Biochemist: The target is the ArnR1-like winged helix-turn-helix domain-containing protein from Metallosphaera tengchongensis.

Target sequence: MGQQKRNDIEIKVKLLESCKEGIKRTRLMYLSNLSYRTFCKYVDFLIDSGFITYEEKEYRITKKGQQYLRSAKEYLELKEKLKKLREEVS

Starting binder: QSLADRFLERFEAQINDAPGMEKAKEMLKRVLEKLEERGATEDEYFDAFDEVLEAAEADADDDDDDDD

Folding the sequences together gives this model.
């Protein structure tokens, strides 16, 4: 089913949570557990989307990013609840 | 496995697909030997990783600037 999409959103959530207080590049990459190229792809997307900024060698979440983070976490929670209900009725 | 070994192991795996990876790994070995001798903190390890990656990226960009 949508396992790749769920992983994609989970990766974005993890990155955004890590950027709440400002974070330098390799520590963010370390926390993400992504390869360099995959890490750069996600970070570029987040910057291009306006969800994080990169200033003074630190990544920081924006107001837009915080709203997305809240919505993405709610989506993941609802998907997990739906999965458990499906298992109960099968 | 020590904390330094965990940081090194993951960082090396993560940069395997980075440009300038061979130079970055050589620089990393020298920096890590010195950090371990001094008993460096976690923050100092990550600061060193930032410098290593930044240097490797800058060197790779110089090689690819022929189109400008």
């Amino acid at each position: 089913m949508g396992q790749q999409k769920r992983n994609d959103i989970e990766i974005k959530v993890k990155l955004l949570e890590s950027c709440k207080e400002g974070i330098k590049r390799t520590r963010l990459m370390y926390l993400s557990n992504l390869s360099y190229r995959t890490f750069c792809k996600y970070v570029d997307f987040l910057i291009d989307s306006g969800f994080i900024t990169y200033e003074e060698k630190e990544y920081r979440i924006t107001k837009k990013g915080q709203q997305y983070l809240r919505s993405a976490k709610e989506y993941l929670e609802l998907k997990e609840k739906l999965k458990k209900l499906r298992e109960e009725v099968s | 496995q020590s904390l330094a070994d965990r940081f090194l192991e993951r960082f090396e795996a993560q940069i395997n697909d980075a440009p300038g990876m061979e130079k970055a790994k050589e620089m990393l070995k020298r920096v890590l030997e010195k950090l371990e001798e001094r008993g460096a903190t976690e923050d100092e390890y990550f600061d060193a990783f930032d410098e290593v990656l930044e240097a490797a990226e800058a060197d790779a960009d110089d090689d690819d600037d022929d189109d400008d």

Structural biologist: Every structure and binding outcome here is a computed prediction, not a measurement.

Biochemist: We begin with Q14I/D17L. In the binder's first helix, Gln14 hydrogen-bonds to the backbone of target Met29, Leu34 and Tyr36. In the following loop, Asp17 bonds to target Ser35 and the backbone of Tyr36 and Arg37. What happens?

Structural biologist: The variant scores far below the start, which remains the incumbent. The model cannot place it reliably, probably because hydrocarbon side chains cannot replace those polar bonds.

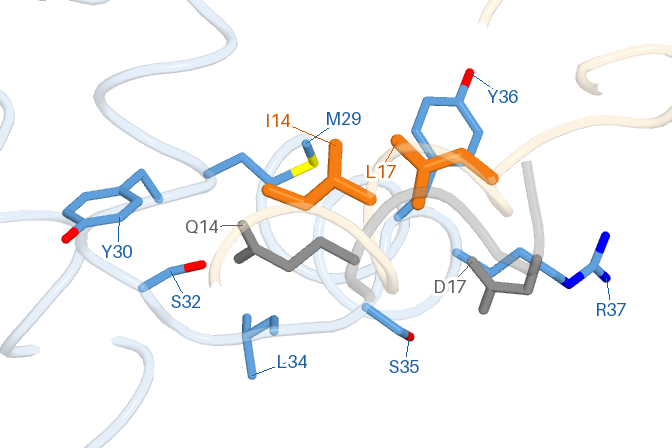
Q14I/D17L laid onto the earlier pose near target Met29, Leu34, Ser35 and Tyr36, with old side chains gray, new ones orange and target residues blue. The close-ups each come from a single predicted structure, whose polar contacts are dashed; the description keeps to bonds found in a majority of the models.

Biochemist: What about L53A/E57N, in the binder's third helix? Leu53 rests against target Thr26 and Tyr36, while Glu57 forms a salt bridge with Arg25 and a hydrogen bond with Tyr36.

Structural biologist: It is far less likely to bind, by the model, and no dependable pose emerges. Shrinking the leucine and neutralizing the glutamate plausibly removes both packing and charge attraction.

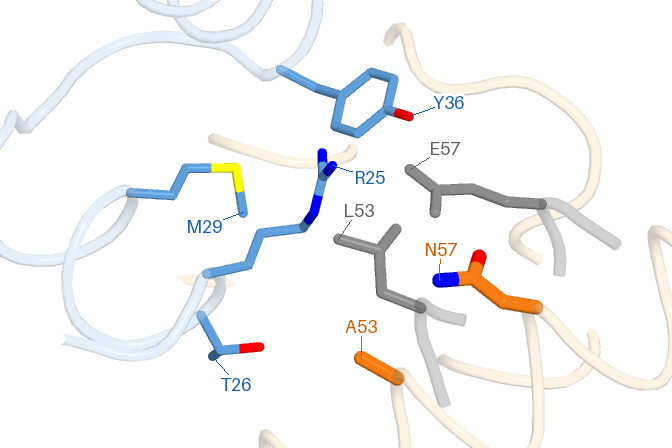
L53A/E57N near target Arg25, Thr26, Met29 and Tyr36.

Biochemist: D17S/E54Y alters the loop aspartate that bonds to target Ser35, and a third-helix glutamate paired with target Lys57.

Structural biologist: That scores below the incumbent. Binder Ser17 only grazes target Ser35 and Arg37, and binder Tyr54 finds no lasting partner. Losing two acids beside a basic surface may be the cost.

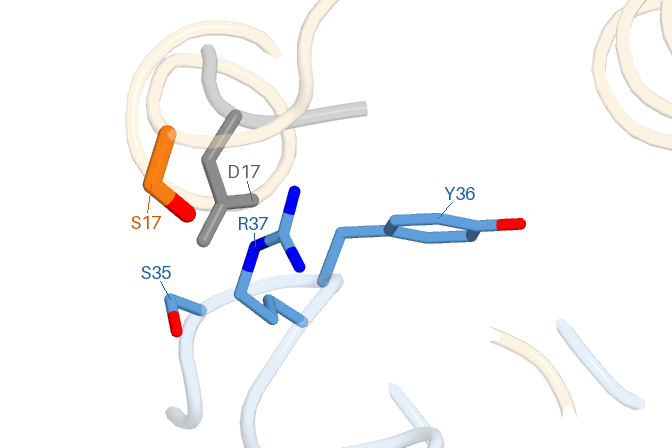
D17S beside target Ser35, Tyr36 and Arg37.

Biochemist: And E33K/E54D? Glu33, in the binder's second helix, has no stable target contact, and Glu54 bridges to target Lys57.

Structural biologist: This pair scores above the incumbent and replaces it. Binder Lys33 stays off the interface, while Asp54 now pairs with target Arg25. Binder Asp47 also gains target Lys24, and binder Arg10 gains Asn33. The shorter acid may suit this basic cluster, though neither edit is tested alone.

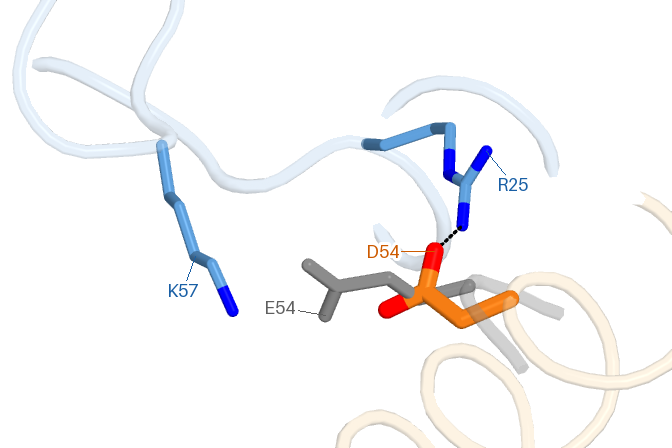
E54D with target Arg25 and Lys57.

Biochemist: From that design, R10D/F11G changes the first helix. Both old residues lie against target Tyr30, and Arg10 also hydrogen-bonds to its backbone and to target Asn33.

Structural biologist: The model rates it much less likely to bind. Binder Asp10 still bonds to Tyr30, but the Asn33 link goes, and binder positions 7 and 11 lose touch with the ring. Glycine may also loosen the helix.

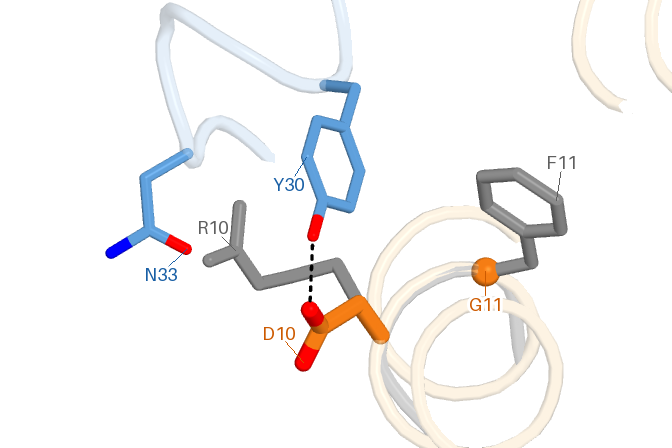
R10D/F11G near target Tyr30 and Asn33.

Biochemist: How does P19A/F46W fare? The binder's loop Pro19 just brushes target Arg37. Third-helix Phe46 packs against target Thr26, Arg27 and Tyr30, and its backbone bonds to Thr26.

Structural biologist: Far below the incumbent is where it scores. The binder adopts a different pose, with neither new residue in steady contact. Tryptophan may be too bulky for the phenylalanine's site, though losing proline could also matter.

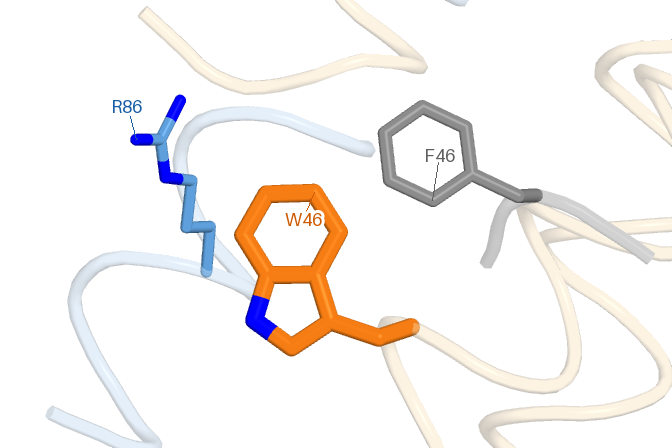
F46W, with the old binder laid onto the new pose and target Arg86 drawn.

Biochemist: Take F7L/A18M. The binder's first-helix Phe7 leans on target Tyr30, and loop Ala18 hardly reaches target Tyr36.

Structural biologist: It scores about level, so the incumbent stays. Binder Leu7 keeps the Tyr30 contact and Met18 packs against Tyr36, but binder Asp50 loses target Arg25. Gains and losses may cancel.

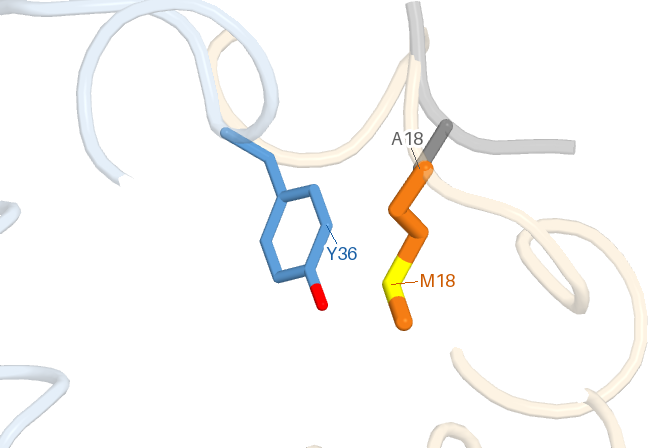
A18M beside target Tyr36.

Biochemist: In D17T/D50E, the binder's Asp17 starts out bonded to target Ser35 and Arg37. Third-helix Asp50 has a salt bridge and a backbone hydrogen bond to target Arg25, and touches Thr26.

Structural biologist: By the model, binding is about as likely as before, and the incumbent stands. Binder Glu50 keeps the salt bridge, which may be what counts there. Thr17 makes only glancing contact, so the aspartate's bonds seem dispensable in this pairing.

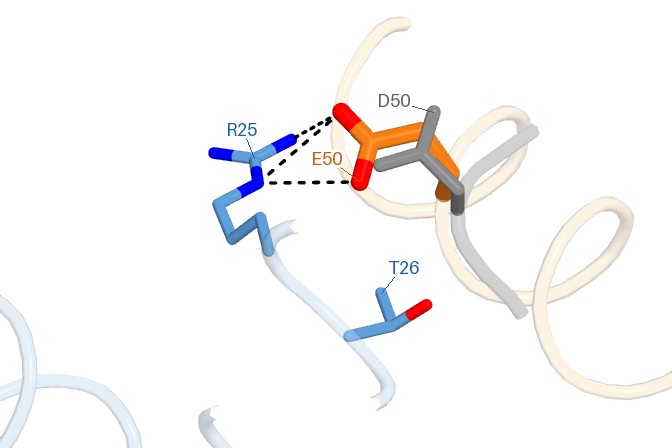
D50E with target Arg25 and Thr26.

Biochemist: D50I/L53M replaces that same Asp50, along with binder Leu53, which now sits against target Arg25 and Tyr36.

Structural biologist: The result scores far below the incumbent, with no trustworthy pose. Isoleucine cannot pair with Arg25, and flexible methionine may fill the leucine's space poorly. Either could be responsible.

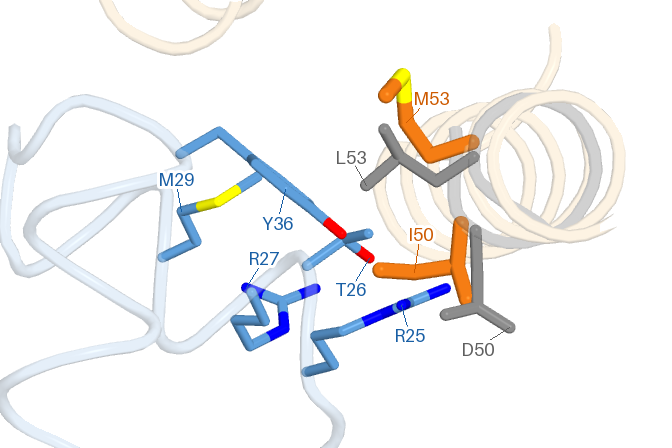
D50I/L53M laid onto the earlier pose near target Arg25, Thr26 and Tyr36.

Biochemist: What of R10M/D17E? Binder Arg10 bonds to target Tyr30 and Asn33, and binder Asp17 to Ser35 and Arg37.

Structural biologist: Binding becomes far less likely, by the model. Binder Met10 packs against target Thr26 and Tyr30 without hydrogen bonds, and Glu17 scarcely meets its neighbors. Since threonine was tolerated at 17, I suspect the lost arginine or the longer acid's fit.

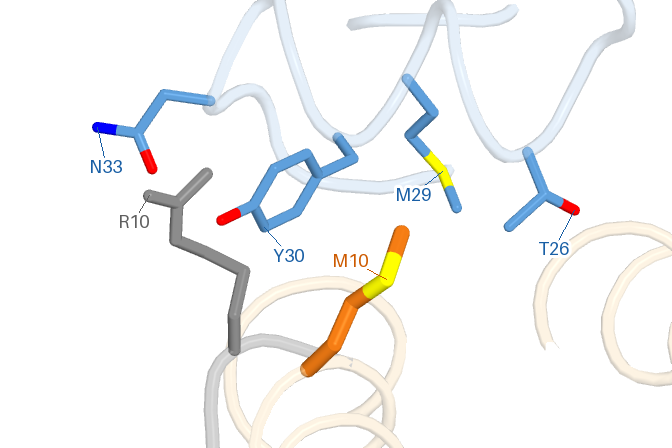
R10M among target Thr26, Met29, Tyr30 and Asn33.

Biochemist: Next is R6L/L53R. The binder's first-helix Arg6 has no regular target partner, while Leu53 contacts target Arg25 and Tyr36.

Structural biologist: It scores far below the incumbent, and its placement is uncertain. Position 53 is the likelier cause, since the edit removes a compact hydrophobic group and puts positive charge beside Arg25.

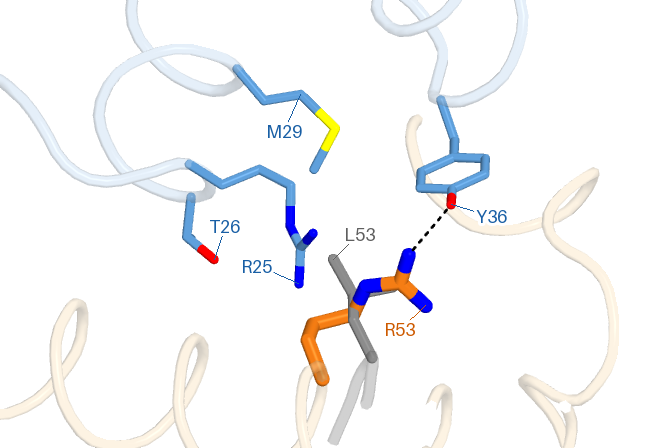
L53R near target Arg25, Thr26, Met29 and Tyr36.

Biochemist: And Q14I/E57W? Binder Gln14 bonds to the target backbone at Met29, Leu34 and Tyr36, and binder Glu57 to target Arg25 and Tyr36.

Structural biologist: The model finds this much less likely to bind. Binder Trp57 spreads over target Arg25, Met29, Tyr36 and Cys40, but the salt bridge is gone. Ile14 retains only the backbone-to-backbone bond with Tyr36, plus packing. Extra hydrophobic contact apparently cannot repay the polar losses.

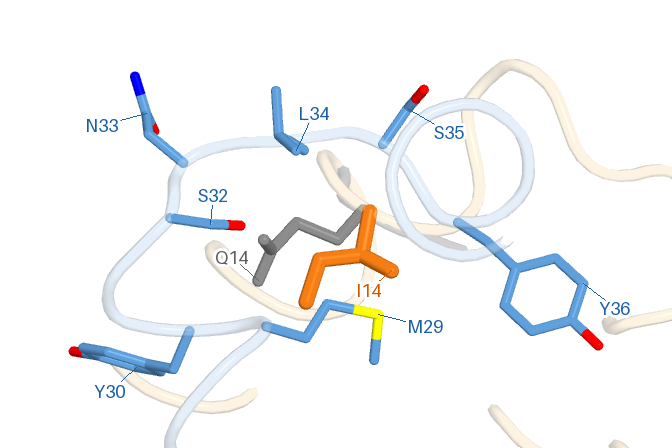
Q14I near target Met29, Leu34, Ser35 and Tyr36.

Biochemist: F7L/E12L falls in the binder's first helix, where Phe7 touches target Tyr30 and Glu12 has no persistent target contact.

Structural biologist: This is more likely to bind, by the model, and becomes the incumbent. Binder Leu7 still meets Tyr30, Leu12 stays clear of the target, and binder Asp50 gains a bridge to target Lys57. F7L was neutral alongside A18M, so Leu12 may contribute, but the edited residues' contacts don't show how.

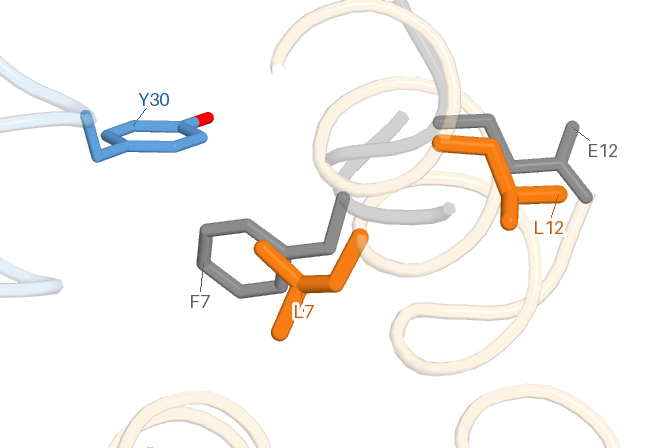
F7L/E12L, with target Tyr30 drawn.

Biochemist: On the new incumbent comes A18M/D63E. Binder Ala18 now touches target Arg37, and Asp63, in the binder's tail, has no steady partner.

Structural biologist: The two score about alike, and the incumbent holds. Binder Met18 adds target Tyr36 to its contacts without evident benefit, and Glu63 stays unengaged.

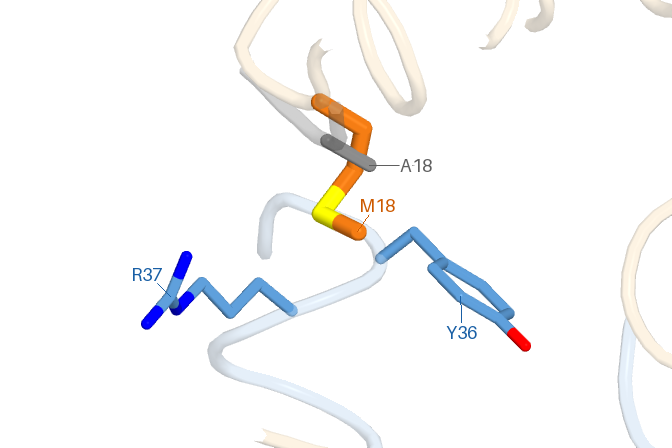
A18M with target Tyr36 and Arg37.

Biochemist: A18M/D65A pairs the same loop edit, beside target Arg37, with a change to another tail aspartate lacking target contacts.

Structural biologist: Again it scores on a par, and is not kept. Binder Met18 reaches both Tyr36 and Arg37, while Ala65 remains free. Position 18 seems permissive.

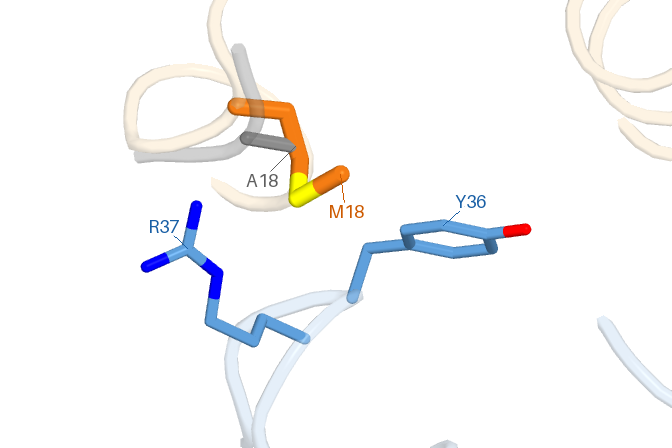
A18M against target Tyr36 and Arg37.

Biochemist: Consider R10M/D43K. Binder Arg10 bonds to target Tyr30 and Asn33, and third-helix Asp43 forms a salt bridge with target Arg27.

Structural biologist: That one scores below the incumbent. Binder Met10 keeps only packing against Tyr30, and Lys43 lands near target Lys24. Lost hydrogen bonds and repulsion between like charges could both contribute.

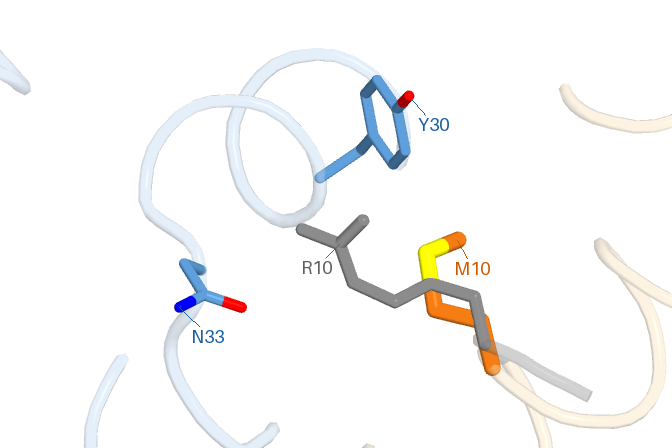
R10M beside target Tyr30 and Asn33.

Biochemist: What about E42T/F46Y, in the binder's third helix? Glu42 pairs with target Arg27, and Phe46 nestles among target Thr26, Arg27 and Tyr30.

Structural biologist: It is far less likely to bind, by the model. Binder Thr42 loses the target, and Tyr46 keeps Arg27 and Tyr30 but lets go of Thr26. As with tryptophan, a larger side chain may fit poorly, though the missing salt bridge confounds that reading.

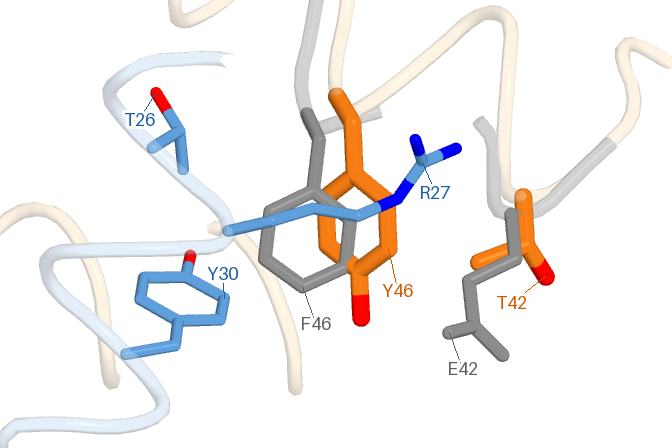
E42T/F46Y near target Thr26, Arg27 and Tyr30.

Biochemist: Then there is F49H/L53E, in the same helix. Binder Phe49 covers target Thr26 and Met29, and Leu53 lies against Arg25 and Tyr36.

Structural biologist: The variant scores far below the incumbent. Binder His49 gains a hydrogen bond to Thr26 and Glu53 a salt bridge to Arg25, but they give up Met29 and Tyr36. This patch probably needs hydrophobic cover more than added polar bonds.

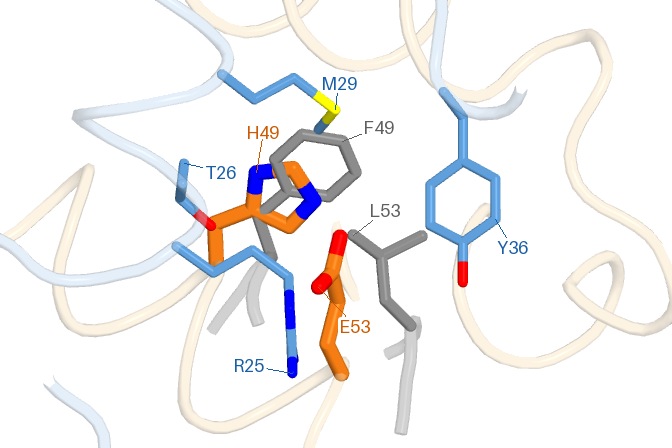
F49H/L53E among target Arg25, Thr26, Met29 and Tyr36.

Biochemist: Which design comes out best?

Structural biologist: The one carrying F7L/E12L/E33K/E54D. It scores far above the start, with a confidently predicted interface.

Final binder: QSLADRLLERFLAQINDAPGMEKAKEMLKRVLKKLEERGATEDEYFDAFDEVLDAAEADADDDDDDDD

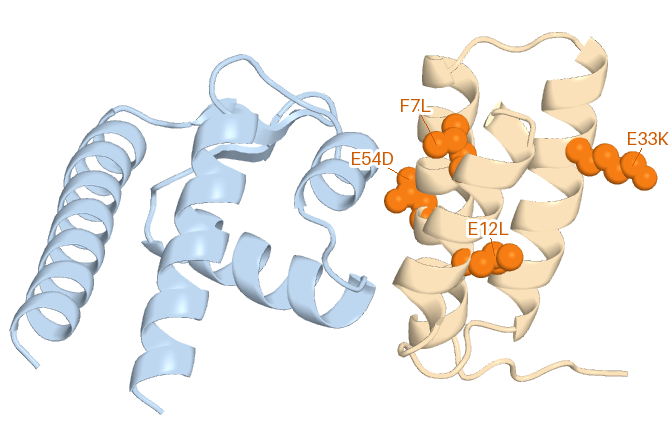
The final complex, with the target pale blue, the binder pale orange and side chains that differ from the start as orange spheres.

Biochemist: So what does this target want from a binder?

Structural biologist: The predictions favor a hydrophobic center bordered by acids, though paired edits make each assignment an inference. Binder Phe46, Phe49 and Leu53 cover target Thr26, Met29, Tyr30 and Tyr36, and Leu7 adds to the Tyr30 contact. Acids at binder 42 and 43 meet target Arg27, and one at 47 meets Lys24. Those at 50, 54 and 57 gather around Arg25, with 50 and 54 also reaching Lys57. Aspartate is favored at 54, while either acid seems acceptable at 50. Binder Arg10 and Gln14 supply hydrogen bonds to the target's backbone, whereas position 18 and the tested tail positions look tolerant.

The predictions argue against replacing Leu53, enlarging Phe46, removing acids that face the basic residues or adding positive charge there, and trading the bonds of Arg10 or Gln14 for hydrophobic contact.